# Side-chain replacements in a nanobody against an HxlR-type helix-turn-helix protein

The surface this nanobody covered on its target, an HTH hxlR-type domain-containing protein, had two parts. One was a helical face mixing arginines and other polar residues with some hydrophobic ones. Beside it lay strands and a connecting loop rich in valine. Every structure and outcome described here came from a model's prediction, and none from an experiment.

Target sequence: MKKTVTGCSVEEAMHLLGGRWRLLIVSYLVDGPQRFNELRRLMPGISQRMLTLDLRALEEAGLIKRTVYPTVPVKVEYSLTEDGSRLEKVVAVVKEFGLWLKDRDAQAADARDSSPELVI

Starting nanobody: EVQLVESGGGLVQPGGSLTLSCAASGFNSSNYILAWYRQAPGKKRELVAGILYSGTAYYADSVKGRFTISRDNAKNSVYLQMNSLRAEDTAVYYCAALYIYLIDTGEEYAYWGQGTLVTVSS

A model of the two together, with the target as the first chain:
Amino acid sequence: MKKTVTGCSVEEAMHLLGGRWRLLIVSYLVDGPQRFNELRRLMPGISQRMLTLDLRALEEAGLIKRTVYPTVPVKVEYSLTEDGSRLEKVVAVVKEFGLWLKDRDAQAADARDSSPELVI
Amino acid sequence: EVQLVESGGGLVQPGGSLTLSCAASGFNSSNYILAWYRQAPGKKRELVAGILYSGTAYYADSVKGRFTISRDNAKNSVYLQMNSLRAEDTAVYYCAALYIYLIDTGEEYAYWGQGTLVTVSS
């Protein structure tokens, strides 16, 4: 693992989880295994190339595992490893903050809608 | 550059045997499934057999018990032993390398050989 610039544990975590999609991918895997195209559908803005790179990075970090079922047609699923399941608490905290942001933004929108000067 | 070169096709009588070979180059084989597909005239290309880097193999129902796939990871080669051949096995056989991360996106992202013709006829 590369040495961090600051030595801070937040920096250590962000070396692994940085980017737009990695923690979101993990969040969808909390509820069970997913196939590549299932993840693409859950994240319409992600490119095929970016999803491939992020899955590889998470797998190389030991946070997810790829399971190949030798059926016809062949099936490939991604799931959290034991190490990756530690991210469930991280996802929960991030979701809690996201809910707070949504509530704050809804209150701001209500205030604008009630304003007598609001004209566009 | 990824290249797949098949060999071993030919004419064989019903009940006979034939071995197909495919030499692959230009990629790290550990992230690829190697597979054989076939296409009979007027039909869609269909899976025959596939084999993981680990050696775990899977087969279409139509060939189970008659065909055996194997791979040599040192040579980056895949083989199809075809026994008890039937007229319906007549097809062009294609070697394919399937990138494991893109299996769901379909066969358009696989690397393909040019094919080798197998004819089973009296």
């Amino acid at each position: 693992m590369k040495k961090t610039v600051t030595g801070c544990s937040v920096e250590e975590a962000m070396h692994l989880l940085g980017g737009r999609w990695r923690l979101l991918i993990v969040s969808y895997l909390v509820d069970g295994p997913q196939r590549f195209n299932e993840l693409r559908r859950l994240m319409p803005g992600i490119s095929q190339r970016m999803l491939t790179l992020d899955l590889r990075a998470l797998e190389e970090a030991g946070l997810i595992k790829r399971t190949v079922y030798p059926t016809v047609p062949v099936k490939v699923e991604y799931s959290l490893t034991e190490d990756g399941s530690r991210l469930e608490k991280v996802v929960a905290v991030v979701k809690e903050f996201g809910l707070w942001l949504k509530d704050r933004d809804a209150q701001a929108a209500d205030a604008r809608d009630s304003s007598p000067e609001l004209v566009i | 550059e990824v290249q797949l070169v098949e060999s071993g096709g030919g004419l064989v009588q019903p009940g006979g045997s034939l071995t197909l070979s495919c030499a692959a180059s230009g990629f790290n084989s550990s992230n690829y499934i190697l597979a054989w597909y076939r296409q009979a005239p007027g039909k869609k290309r269909e899976l025959v057999a596939g084999i993981l880097y680990s050696g775990t193999a899977y087969y279409a129902d139509s060939v189970k018990g008659r065909f055996t796939i194997s791979r040599d990871n040192a040579k980056n080669s895949v083989y199809l032993q075809m026994n008890s051949l039937r007229a319906e096995d007549t097809a062009v056989y294609y070697c394919a390398a399937l990138y494991i991360y893109l299996i769901d996106t379909g066969e358009e992202y696989a690397y393909w050989g040019q094919g080798t013709l197998v004819t089973v006829s009296s």

Residues are numbered sequentially along each chain, without an antibody numbering scheme. In the starting model, the binder's CDR3 lay across the helices and strands, while its I33, L47, L52, T56 and Y58 met the target between V68 and V74. All replacements were made in the binder. Each design was built on and compared with the reference, meaning the best design so far, initially the starting nanobody.

## Design 1: Y58→S

Y58→S was flagged as a predicted loss of affinity. In CDR2, the tyrosine had rested against target P70 and V74. Aromatic rings pair well with proline, and serine was probably too small and polar to cover that patch. The variant could not be placed reliably on the target, so this explanation was only an inference. Y58 stayed.

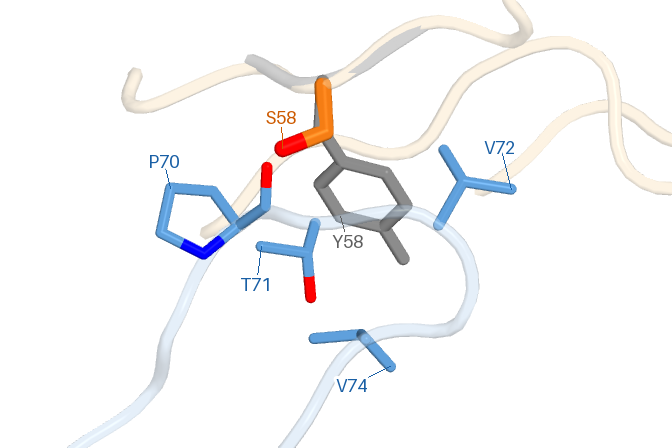
Y58→S overlaid on the reference pose near target P70 and V74, with the old side chain in gray, the new one in orange and target residues in blue. The close-ups each come from a single predicted structure, whose polar contacts are dashed; a bond that most other predictions lack is treated as absent in the text.

## Design 2: L102→D

As a result of L102→D, computed affinity decreased. This CDR3 leucine had sat against target F36 and Q48, and no dependable pose emerged for the aspartate. The two side chains are similar in size, so the likely problem was the cost of stripping water from a charge beside a phenyl ring. The reference was unchanged.

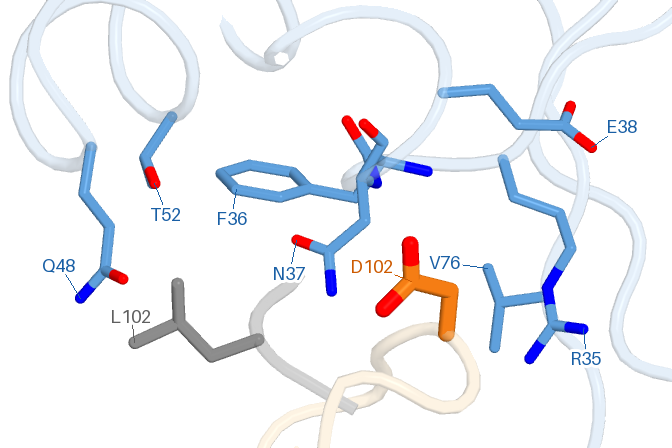
L102→D laid onto the reference pose, with target F36, Q48 and their neighbours.

## Design 3: Y101→P and T105→L

Introducing Y101→P and T105→L lowered predicted binding. Binder Y101, in CDR3, had touched target T52, L55, R56 and Y78 while hydrogen bonding to E59 and R66. Binder T105 had lain against target F36 and Q48.

Proline could supply neither the reach nor the hydroxyl of tyrosine, and might also have distorted the loop. With two replacements and an uncertain pose, the leucine's share of the loss was unknown. Neither was kept.

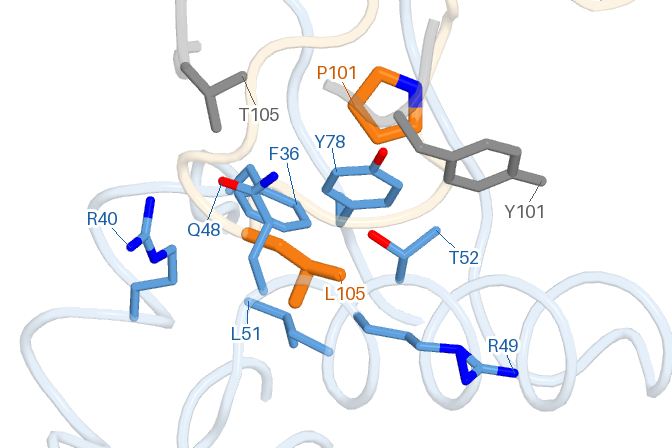
Y101→P and T105→L superimposed on the reference pose near target F36, Q48, T52 and Y78.

## Design 4: I33→L and Y101→G

With I33→L and Y101→G, affinity for the target was expected to fall. In CDR1, I33 had contacted target V74, and leucine preserved its hydrophobic character with different branching. Glycine removed the whole side chain that had bonded to target E59 and R66. That made it the likelier cause, although the pair was not separated and the model settled on no clear arrangement. Both were dropped.

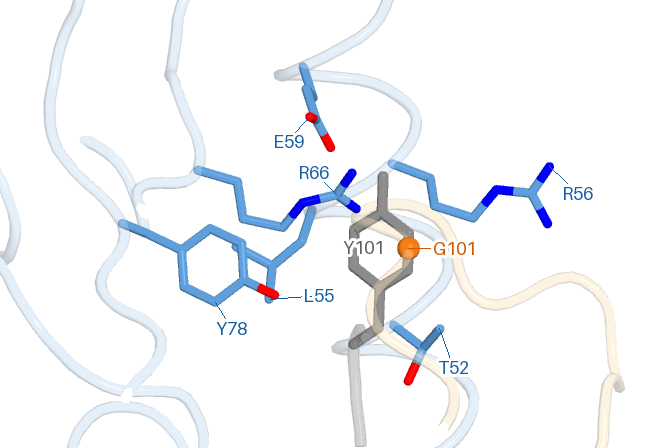
Y101→G overlaid on the reference pose among target T52, L55, R56, E59, R66 and Y78.

## Design 5: Y58→E and L102→H

For the modelled complex, Y58→E with L102→H was an affinity-reducing change. Glutamate put a charge where a ring had covered target P70 and V74, and histidine put a polar ring where leucine had met target F36 and Q48. Either could have weakened a largely nonpolar contact, but there was no trustworthy pose to check. The starting nanobody remained the reference.

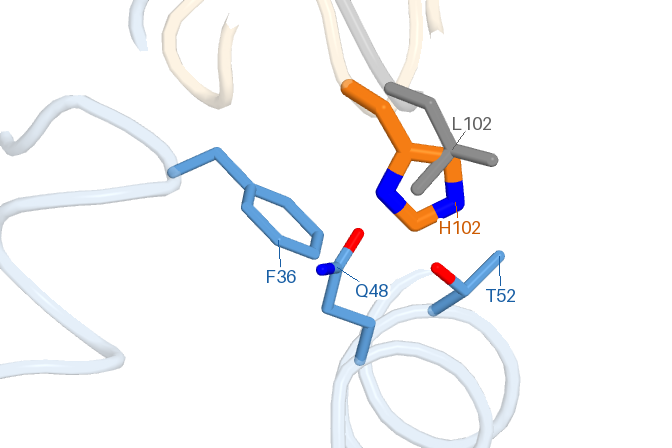
L102→H beside target F36, Q48 and T52.

## Design 6: N31→E and Y109→H

Adding N31→E and Y109→H made predicted binding tighter. In CDR1, N31 had only grazed target R66, whereas the glutamate formed a salt bridge with target R56. In CDR3, Y109 had leaned on target Q48, which the histidine hardly reached.

An acidic side chain suited this arginine-bearing face, so the salt bridge was a plausible source of the gain, although the paired test could not assign credit. The design became the reference, carrying both replacements.

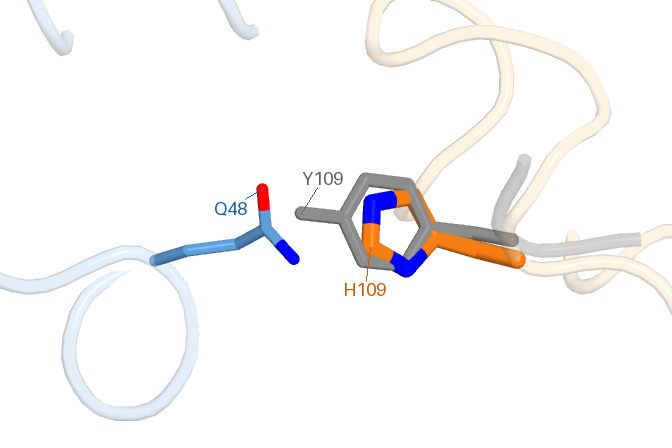
Y109→H shown with target Q48.

## Design 7: L102→Y and I103→V

L102→Y with I103→V was flagged as a predicted gain in affinity. Both CDR3 positions kept their partners, target F36 and Q48 for the tyrosine and target V74 and V76 for the valine. Around them, binder Y99 regained a hydrogen bond to target R56 seen in the starting model. Target F36 gained contact with binder Y101 and lost its packing with binder D104 and T105.

An aromatic ring may have fitted better beside target F36, or the smaller valine may have let the loop settle differently. Both went forward in the new reference.

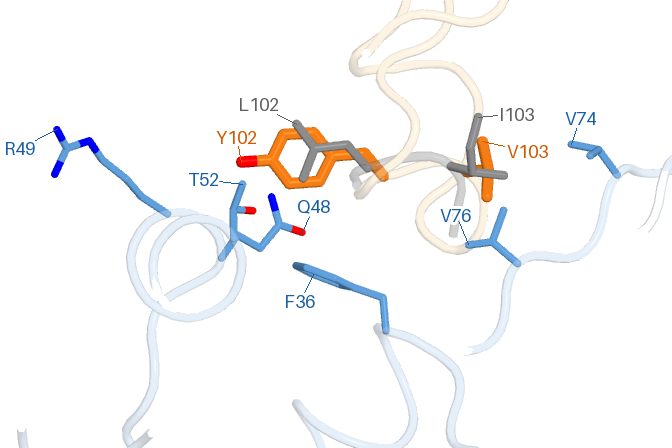
L102→Y and I103→V with target F36, Q48, T52, V74 and V76.

## Design 8: Y101→I

As a result of Y101→I, computed affinity dropped sharply. The tyrosine had been nestled among target F36, T52, L55 and Y78, with hydrogen bonds to E59 and R66. The isoleucine variant had no reliable pose. Because this replacement came alone, it suggested that hydrophobicity was insufficient here, and that the site also favored the length, flat ring or hydroxyl of tyrosine. Y101 was retained.

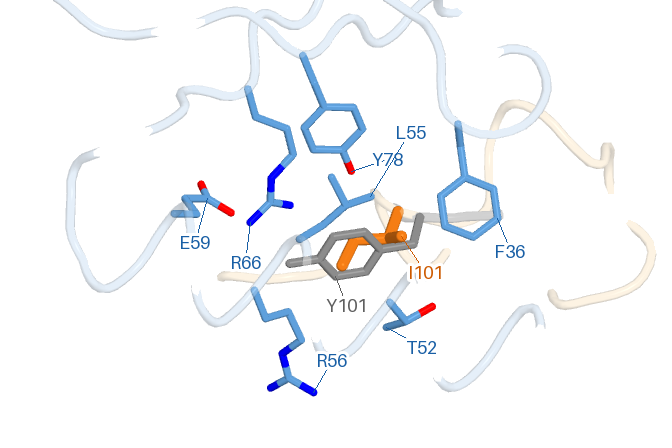
Y101→I among target F36, T52, L55, E59, R66 and Y78.

## Design 9: Y99→D and V103→D

Introducing Y99→D and V103→D greatly lowered predicted binding. Binder Y99 had touched target T52 and hydrogen bonded to R56, while binder V103 had sat against target V74 and V76.

The new contacts could not be established. An aspartate at 99 might have attracted the arginine, but lacked the ring's reach, and one at 103 would have faced two valines with no way to offset its charge. The pair was discarded.

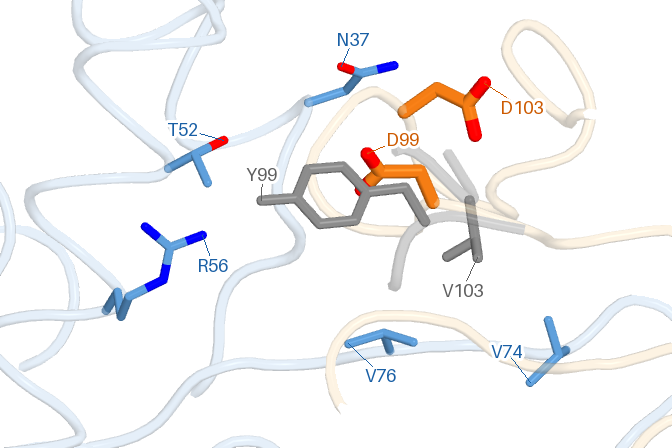
Y99→D and V103→D laid onto the reference pose near target T52, R56, V74 and V76.

## Design 10: V103→Y and D104→E

With V103→Y and D104→E, affinity was expected to decrease steeply. Binder D104 had made a salt bridge with target R35 and hydrogen bonds to the backbone of target F36 and N37. Glutamate kept the charge, but its extra methylene could have spoiled that geometry. Tyrosine may equally have been too bulky beside target V74 and V76. No convincing pose distinguished these explanations, and the reference stood.

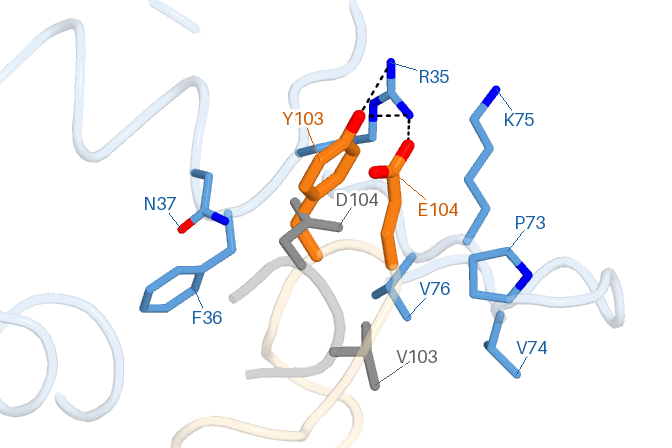
V103→Y and D104→E with target R35, F36, N37, V74 and V76.

## Design 11: H109→Y

For the modelled complex, H109→Y was a strongly affinity-enhancing change. The position's own contacts did not explain it: histidine had just brushed target Q48, and the restored tyrosine made no consistent contact with the target.

Elsewhere, binder Y102 gained a hydrogen bond to target T52. Binder D104 gained contact with target K75 and a hydrogen bond to the backbone of V76, keeping its salt bridge to R35 but losing the packing there. Binder I100 and V103 both lost contact with target V76.

The tyrosine may therefore have acted by shaping CDR3. The result also pointed to N31→E as the helpful half of design 6, though the surrounding sequence had since changed. This design became the reference.

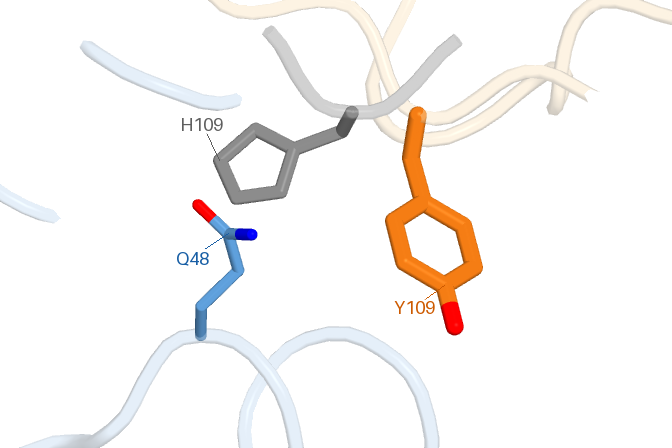
H109→Y shown with target Q48.

## Design 12: Y101→N

Adding Y101→N made predicted binding much weaker. Asparagine can form hydrogen bonds, but it was probably too short to reach target E59 and R66 while filling the space beside L55 and Y78. Its placement was unresolved. Together with the isoleucine result, this suggested that the site needed bulk and polar bonding in one side chain. The reference kept Y101.

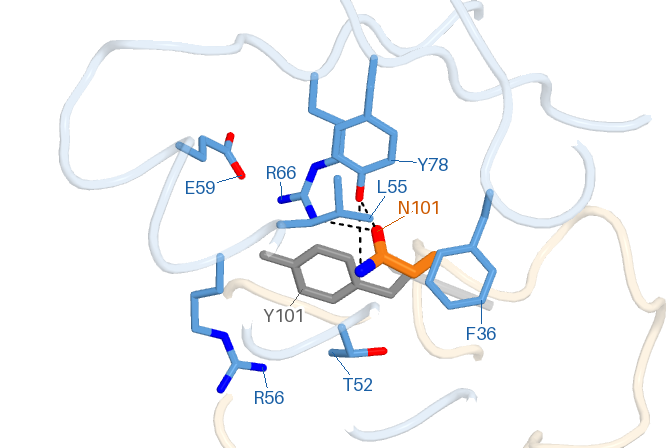
Y101→N with target F36, T52, L55, E59, R66 and Y78.

## Design 13: I100→D and D104→W

I100→D with D104→W was flagged as a large predicted loss of affinity. In CDR3, I100 had lain against target R66 and V68, and aspartate offered little nonpolar surface for that role, even with an arginine nearby. Tryptophan removed the charge that had paired with target R35 and added bulk near the backbone of target V76. Either might have been responsible, and the model gave no firm pose. Neither went forward.

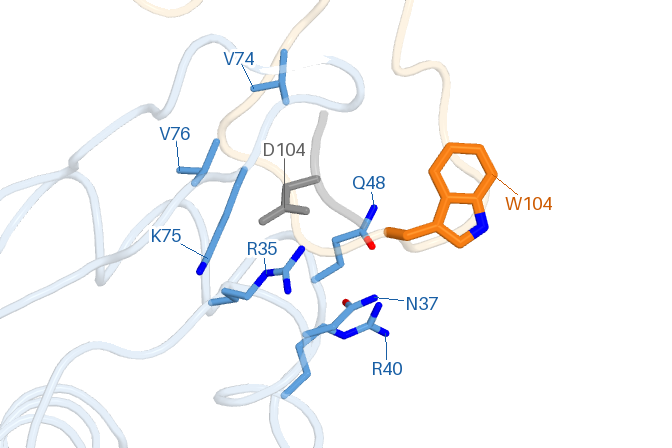
D104→W superimposed on the reference pose near target R35, N37, K75 and V76.

## Design 14: T56→S and Y99→G

As a result of T56→S and Y99→G, computed affinity fell a long way. Serine took a methyl group from the CDR2 residue touching target P70. Glycine removed the side chain that had met target T52 and R56, and probably loosened CDR3. The latter seemed the bigger disturbance, but it was not tested alone and the bound arrangement was uncertain. Both were rejected.

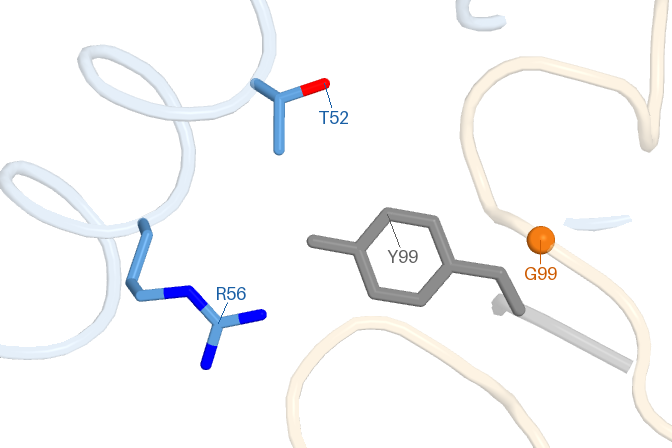
Y99→G beside target T52 and R56.

## Design 15: Y101→T and D104→V

Introducing Y101→T and D104→V lowered predicted binding by a wide margin. Threonine was unlikely to span the distance to target E59 and R66. Valine's side chain could neither pair with target R35 nor hydrogen bond to the backbone of V76. Two polar anchors were thus probably lost together, though no reliable pose confirmed it. The reference was left as it was.

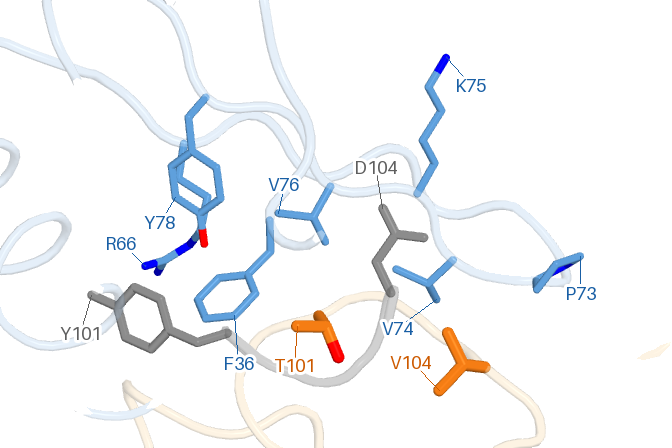
Y101→T and D104→V overlaid on the reference pose with target F36, R66, K75, V76 and Y78.

## Design 16: S30→T and Y101→H

With S30→T and Y101→H, affinity was expected to be far lower. In CDR1, S30 had made only glancing contact with target R66, so suspicion fell mainly on position 101. Histidine is aromatic and can hydrogen bond, but it is shorter than tyrosine and may have failed to bridge target E59 and R66. The variant could not be positioned with confidence, and a contribution from the threonine was not excluded. Neither was adopted.

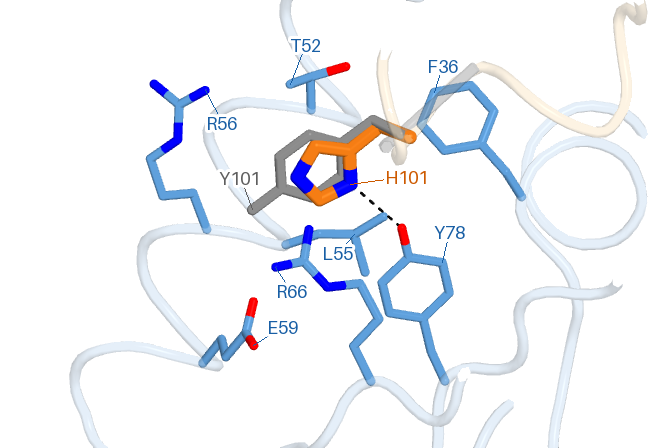
Y101→H among target F36, T52, L55, E59, R66 and Y78.

## The design carrying N31→E, L102→Y and I103→V

Design 11 was the best overall, with a confidently modelled interface and far better predicted binding than the start. Since position 109 had returned to tyrosine, it differed from the starting nanobody only by N31→E, L102→Y and I103→V.

Final nanobody: EVQLVESGGGLVQPGGSLTLSCAASGFNSSEYILAWYRQAPGKKRELVAGILYSGTAYYADSVKGRFTISRDNAKNSVYLQMNSLRAEDTAVYYCAALYIYYVDTGEEYAYWGQGTLVTVSS

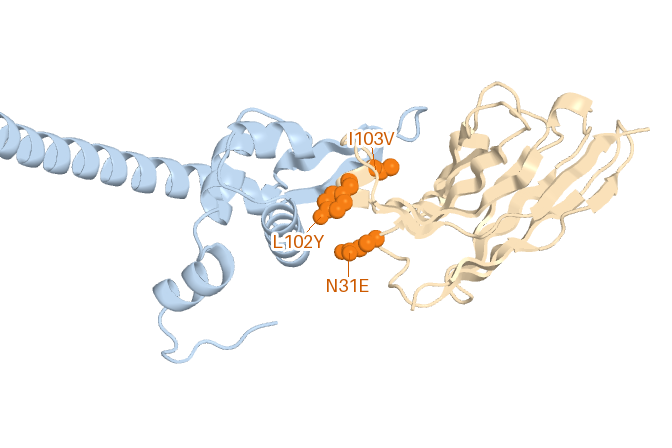
The whole final complex, with the target in pale blue, the binder in pale orange and the side chains that differ from the start as orange spheres.

## What this target wanted from a binder

The predictions favored an interface carried by CDR3, with the clearest preference being tyrosine at binder position 101. Its ring sat among target F36, T52, L55 and Y78, and it bonded to E59 and R66. Around it, the favored combination had tyrosines at 99 and 102, compact hydrophobic residues at 100 and 103, and aspartate at 104 to engage target R35 and nearby backbone. Most of those preferences rested on paired replacements. Tyrosine at 109 was strongly preferred to histidine despite lacking a steady contact.

Outside CDR3, the models favored glutamate at binder position 31, facing target R56, and tyrosine at 58, covering target P70 and V74. They argued against shortening the tyrosines at 58, 99 and 101, against enlarging or neutralizing D104, and against putting acids at the packing positions 58, 100, 102 and 103. Negative charge appeared useful where it could reach a target arginine without displacing a hydrophobic contact.